The target is a COQ9 C-terminal domain-containing protein from Rhodospirillales.

Target sequence: MEYSDIRDRILLATLPNVPFDGWSGKALRLGAESAGFDREAADRAFPGGPAEAVGHFIDLANRMMEADLGARDLSGLKLPEKIHLAIKLRLERWAGDREAVRRGLALLSLPGHARLSLKSTYATVDGIWHAVGDRSVDFSFYTKRAELAAIYGATLLVWLEDTSEESAETWAFLDRRLEGVIRLRKARAKLRERMTHLPTLPRLLNPLDLVRKPFGLMRSMRMR

Starting binder sequence: MKKFLIMMFVVVLFLKLALKRARAAVRRHRRDNDDDDDDDDRSLLTKVVAEVDISALRTIALLDDGDPDDPDPDGWDDDDDEERRRRRR

Predicted complex (target, then binder):
């Protein structure tokens, strides 16, 4: 944490500059000065430039989320409630820096930063799963990370534009996404069970799907 | 490993698409309406993002061929824990 103390201080001092200068060398150097360092400290702390700084911002956000969640009593919460709380604590911490978060997301969306974007997304969702105290790594681990990445990413996009009181619309959206993934997994488990009962039907092209012209019949067949 | 990278790549692509579609939809809505109704803009953005997220989750479900070694295939849902406790009584 000794090196990262300087990087953290420069990053935090940079956030107010990002709405005006973007994630840029200028913003980082001004941040270093605001934190009490010389301008060149920004270049030494982030030799990979603004993209490295955004990556570090995500790392700092991960560490702060873990600390914030660890200060809470999670007993009595169900797993979706723990995920909700982790995401909420994470996003609320940066409510004063939404523009910096928005511009960081835009930078990660550039084709030249695809590797950083994937690495940062993985680290975020891996951090969330571990912070809520979920089970040890197993073979399903990558699917749960992908699912959480989709849910977190969508929630982040809604949060960035949410002006409702205490971001209430974001949290309702998040609950709907969490409920949705649970329903999708239950539906998939039922489909898998039915396919073992009907061994002559192909898994991907279930003949029932081909004959489910009426919407209600398809829903009825899926529930069994 | 390769399945993981494909899934994460798919998710990132869908998130980038959601961002582009949401921004385009909000800009189009503002041009077509002179009223500055930020609530309608947020509702439109939320709907677009939800549609893309649902598509991403369905794509993940198709790519996930049901790992038979998965110890928790319902991994997000604690309702099964409540049901199991009730049955044991």

All structures and binding effects described here are computed, not measured.

## Step 1

Set against the starting design, the first baseline, M7F/D64H/D77E is predicted to bind far less well. In the baseline, binder Met7 rests on target Ala146, while binder Asp64 and Asp77 form salt bridges with target Arg188 and Lys186. The variant cannot be placed reliably, so contacts cannot show which mutation is responsible. All three are dropped.

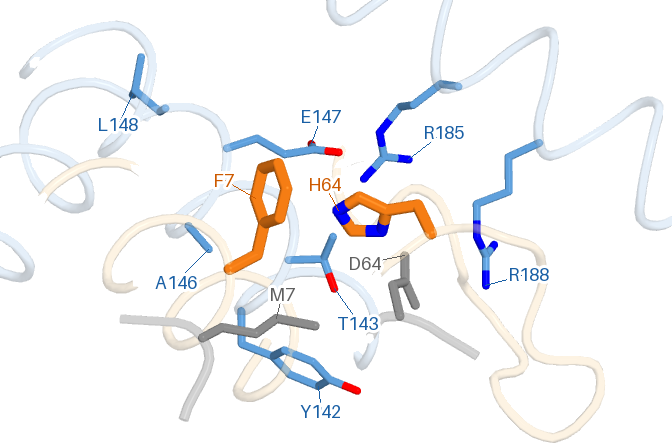
D64H and M7F overlaid on the baseline pose near target Ala146 and Arg188, with old side chains gray, new ones orange and target residues blue. The close-ups each come from a single predicted structure, whose polar contacts are dashed; the text counts only contacts that most of the models share.

## Step 2

T46R/I54D appears to boost predicted binding. Both mutations lie in the binder's second helix. Arg46 keeps threonine's contact with target Phe173 and reaches Val158 and Glu169, pairing with the glutamate despite the like charge of nearby Arg176. Asp54 forms a salt bridge with target Arg177, which isoleucine only grazed. Complementary charge is a plausible cause, though neither mutation is tested alone. This becomes the baseline.

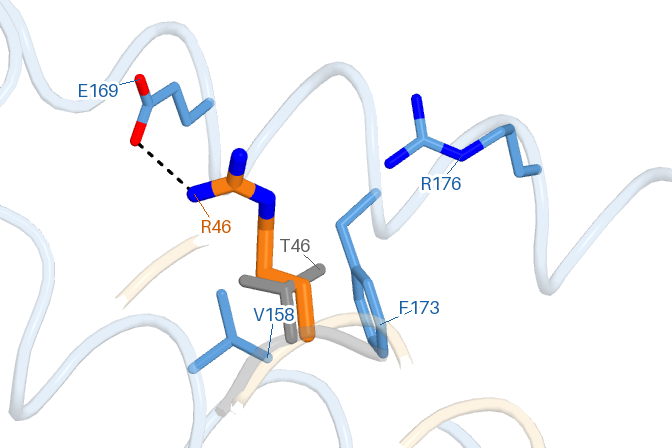
T46R with target Val158, Glu169, Phe173 and Arg176.

## Step 3

Consider R58E/G75A. Relative to the baseline, predicted affinity falls sharply. Binder residue 58 loses its faint contact with target Leu184, Ala75 presses against target Lys144, and the pose shifts. The binder loop may need glycine's flexibility or small size next to Trp76, which sits among hydrophobic target side chains. The baseline stands.

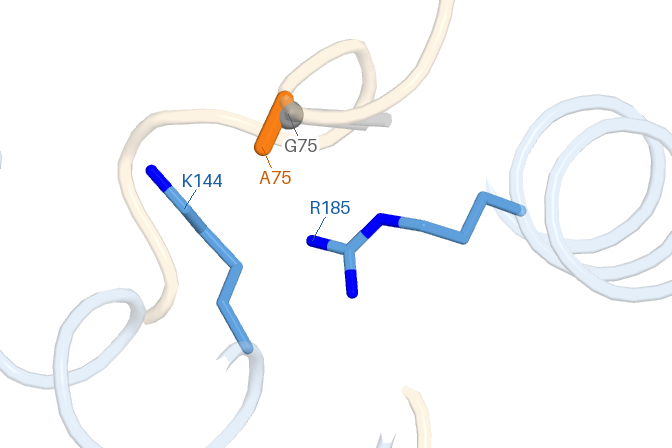
G75A with target Lys144 and Arg185.

## Step 4

With F9G/A50E/L62E, the binder is expected to bind much as before. Binder positions 9 and 62 contribute little contact in either form. Glu50 gains salt bridges with target Arg176 and Arg177, but binder Arg46 and Val49 lose their packing on target Phe173, perhaps cancelling the gain. Nothing is carried forward.

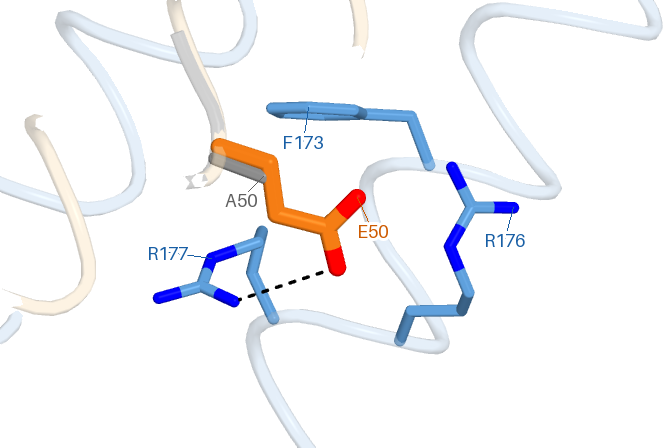
A50E with target Phe173, Arg176 and Arg177.

## Step 5

The modelled complex suggests that V49F/D67N loosens binding. Binder Phe49 gives up valine's contact with target Ala154 and touches Leu157 instead, while loop residue 67 stays marginal. The pose shifts, and binder Leu45 and Arg46 lose packing, so the ring may be too bulky here. The baseline is retained.

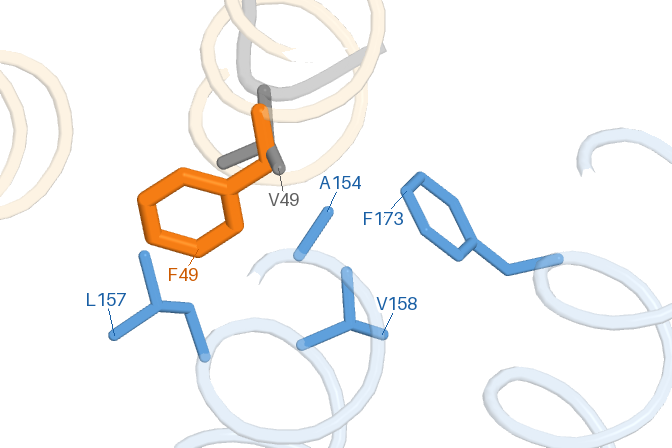
V49F with target Ala154, Leu157, Val158 and Phe173.

## Step 6

Compared with the baseline, L19A/L45F/D70G proves superior in predicted binding. Binder Phe45 still meets target Glu161 but trades Val158 for Leu157. Ala19, in the first helix, also settles against Leu157, which the larger leucine only brushed. Gly70 gives up a loop contact with target Phe141. The large and small side chains may fit together around Leu157, although the credit cannot be divided. All three enter the baseline.

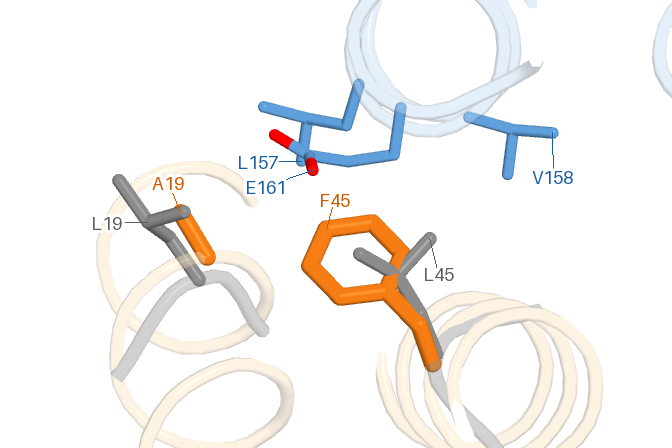
L45F and L19A with target Leu157, Val158 and Glu161.

## Step 7

In the predictions, D53W/D77S/R88H appears to compromise binding. Binder positions 77 and 88 have no lasting target contact before or after. Trp53 extends to target Ile151, Gly180 and Val181, but the salt bridges from binder Asp53 and Asp54 to target Arg177 both disappear. Extra hydrophobic contact apparently does not replace that charge pairing. The variant is set aside.

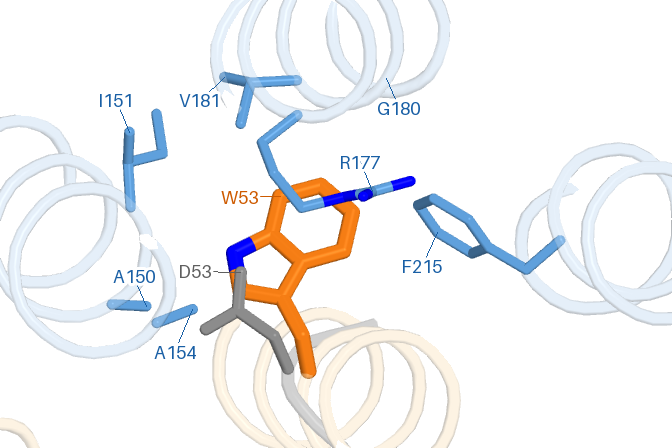
D53W with target Ala150, Ile151, Ala154, Arg177, Gly180 and Val181.

## Step 8

Take A50E/D81Q, which neither raises nor lowers predicted affinity appreciably. Binder residue 81 stays off the interface. Glu50 again pairs with target Arg176 and Arg177, and binder Arg46 again loses target Phe173. With Asp53 and Asp54 already engaging Arg177, another binder carboxylate may have little to add. The baseline is unchanged.

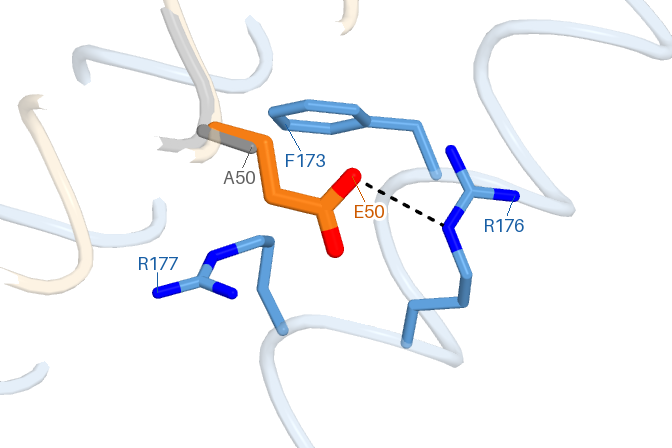
A50E with target Phe173, Arg176 and Arg177.

## Step 9

Carrying A50E/D53T/W76P, the binder is predicted to bind less readily. Binder Trp76 had nestled among target Ile83, Trp129, Leu148, Ile151, Leu178, Val181 and Ile182, hydrogen-bonding to Glu147. Proline keeps none of this, and the pose shifts. Thr53 also loses the salt bridge to target Arg177, although Glu50 forms its own. Either loss could explain the decline, and the baseline stays.

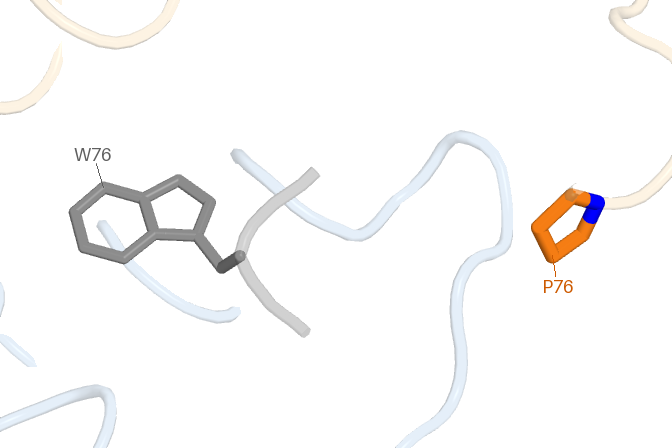
W76P, with the old binder overlaid on the new pose and no target residue near enough to show.

## Step 10

Modelling suggests that R58E/D67H leaves binding essentially unchanged. Binder Glu58 skims target Leu184 as arginine did, and His67 loses only a glancing contact with target Arg192. Tolerance of R58E here points toward G75A as the problem in step 3, though the baselines differ. Neither mutation is kept.

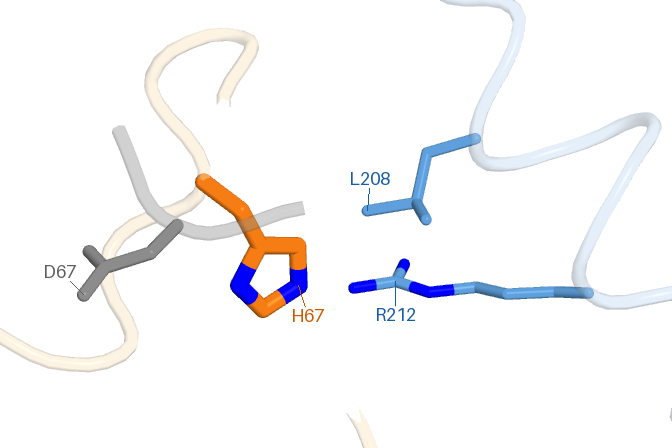
D67H with target Leu208 and Arg212.

## Step 11

Set beside the baseline, K16M/R88W is about indistinguishable in predicted binding. Binder Met16 still lies against target Ser109 but cannot make lysine's hydrogen bond to its backbone, so that bond seems dispensable. Trp88 finds no stable partner on the target. The baseline carries on.

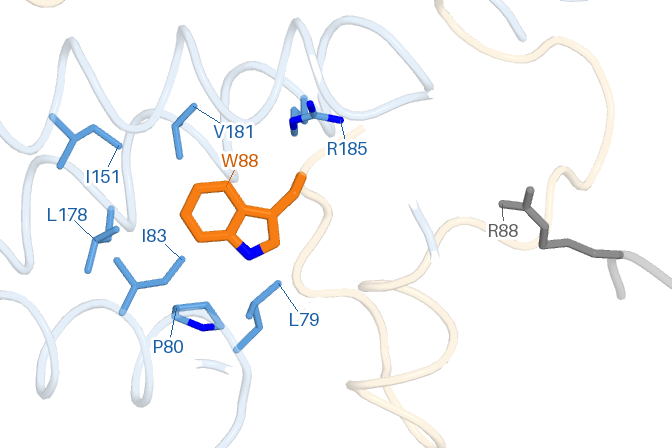
R88W, with the old binder overlaid on the new pose, and target residues including Leu79, Ile83 and Val181.

## Step 12

D54E/I60Q appears to compromise predicted binding severely, and no dependable pose emerges. In the baseline, binder Asp54 pairs with target Arg177, and Ile60 lies against target Ala146 and Glu147. Glutamate preserves the charge, whereas glutamine puts a polar amide at a packing position. That makes I60Q the likelier, but unproven, cause. Both are discarded.

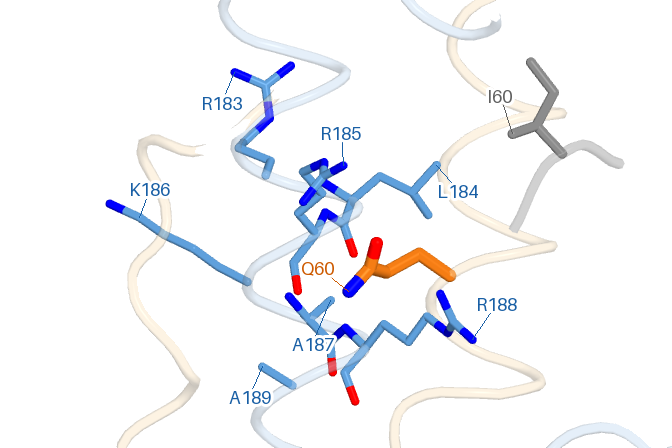
I60Q overlaid on the baseline pose, with target Arg183 through Ala189.

## Step 13

Consider I60V/G70Y, for which predicted affinity stays about level. Binder Val60 loses target Glu147 but holds Ala146, and Tyr70, like glycine, makes no persistent contact. A smaller branched hydrophobic residue thus seems sufficient at position 60. The baseline remains.

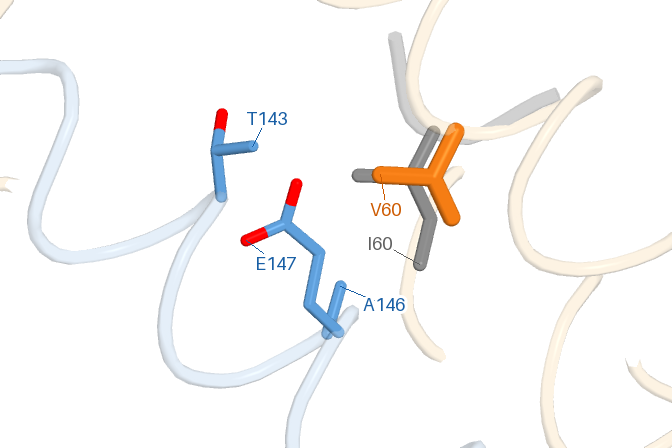
I60V with target Thr143, Ala146 and Glu147.

## Step 14

With D64A/D79E, the binder is expected to bind about as readily as the baseline. Binder Ala64 surrenders the salt bridge and backbone hydrogen bond to target Arg188, and residue 79 remains out of contact. Losing that bridge is therefore unlikely, by itself, to explain step 1. Neither mutation is adopted.

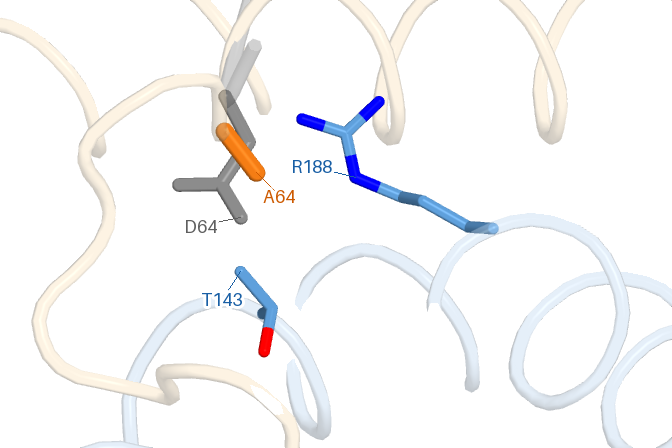
D64A with target Thr143 and Arg188.

## Step 15

The calculations suggest that M7I/R42T/I60H greatly loosens binding, leaving no trustworthy pose. Binder Met7 and Ile60 both covered target Ala146, while Arg42 bonded to target Thr163 and Glu169. As in step 12, a polar residue at position 60 accompanies a large loss, but so did replacing Met7 in step 1. The causes cannot be separated, and the baseline holds.

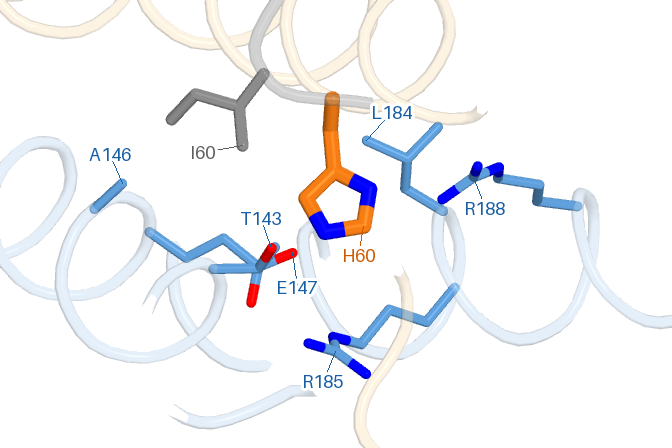
I60H overlaid on the baseline pose, with target residues including Thr143, Ala146 and Glu147.

## Step 16

Against the baseline, F45L/D53G is inferior in predicted binding. Binder Leu45 returns from target Leu157 to Val158. Gly53 loses packing on target Ala154 and the salt bridge to Arg177, and glycine tends to destabilize helices. Every replacement of Asp53 has accompanied a decline, although the reversal at position 45 may contribute here. Both mutations are dropped.

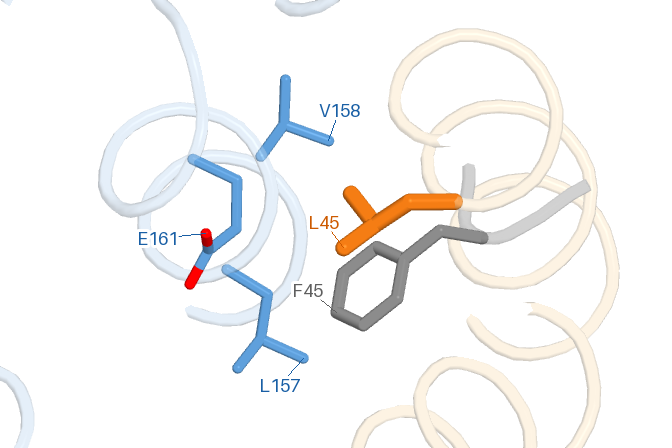
F45L with target Leu157, Val158 and Glu161.

## What the target favors

The best design comes from step 6 and carries L19A/L45F/T46R/I54D/D70G. It is predicted to bind far better than the start, with a confidently modelled interface.

Final binder sequence: MKKFLIMMFVVVLFLKLAAKRARAAVRRHRRDNDDDDDDDDRSLFRKVVAEVDDSALRTIALLDDGDPDGPDPDGWDDDDDEERRRRRR

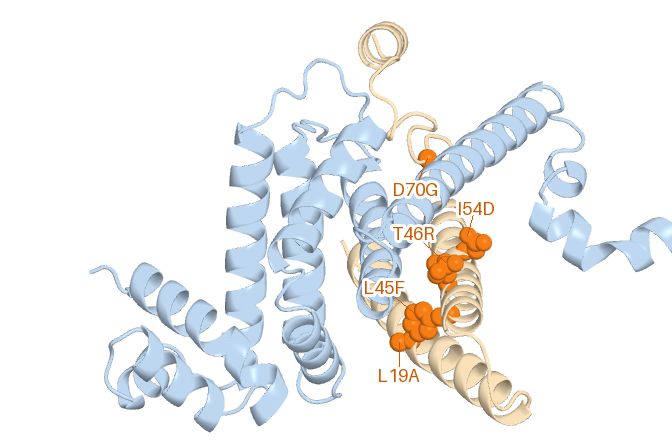
The final complex, with the target pale blue, the binder pale orange and mutated side chains as orange spheres.

The predictions favor hydrophobic packing from two binder helices. Phe4, Met7, Met8, Val11 and Leu57 cover the target surface from Tyr122 to Ala150, though of these only Met7 is varied. Binder position 60 suits isoleucine or valine, position 49 a compact residue such as valine, and Phe45 with Ala19 suits target Leu157. In the binder loop, the models favor keeping Gly75 and the pocket-filling Trp76.

They also favor matched charges: binder Asp53 and Asp54 opposite target Arg177, and binder Arg42 and Arg46 opposite target Glu169. Added salt bridges from position 50 bring no predicted gain, and the one from position 64 seems expendable.

On this evidence, drawn entirely from combined mutations, the changes to avoid are polar residues at binder position 60, bulk at 49, and replacement of Met7, Asp53, Gly75 or Trp76.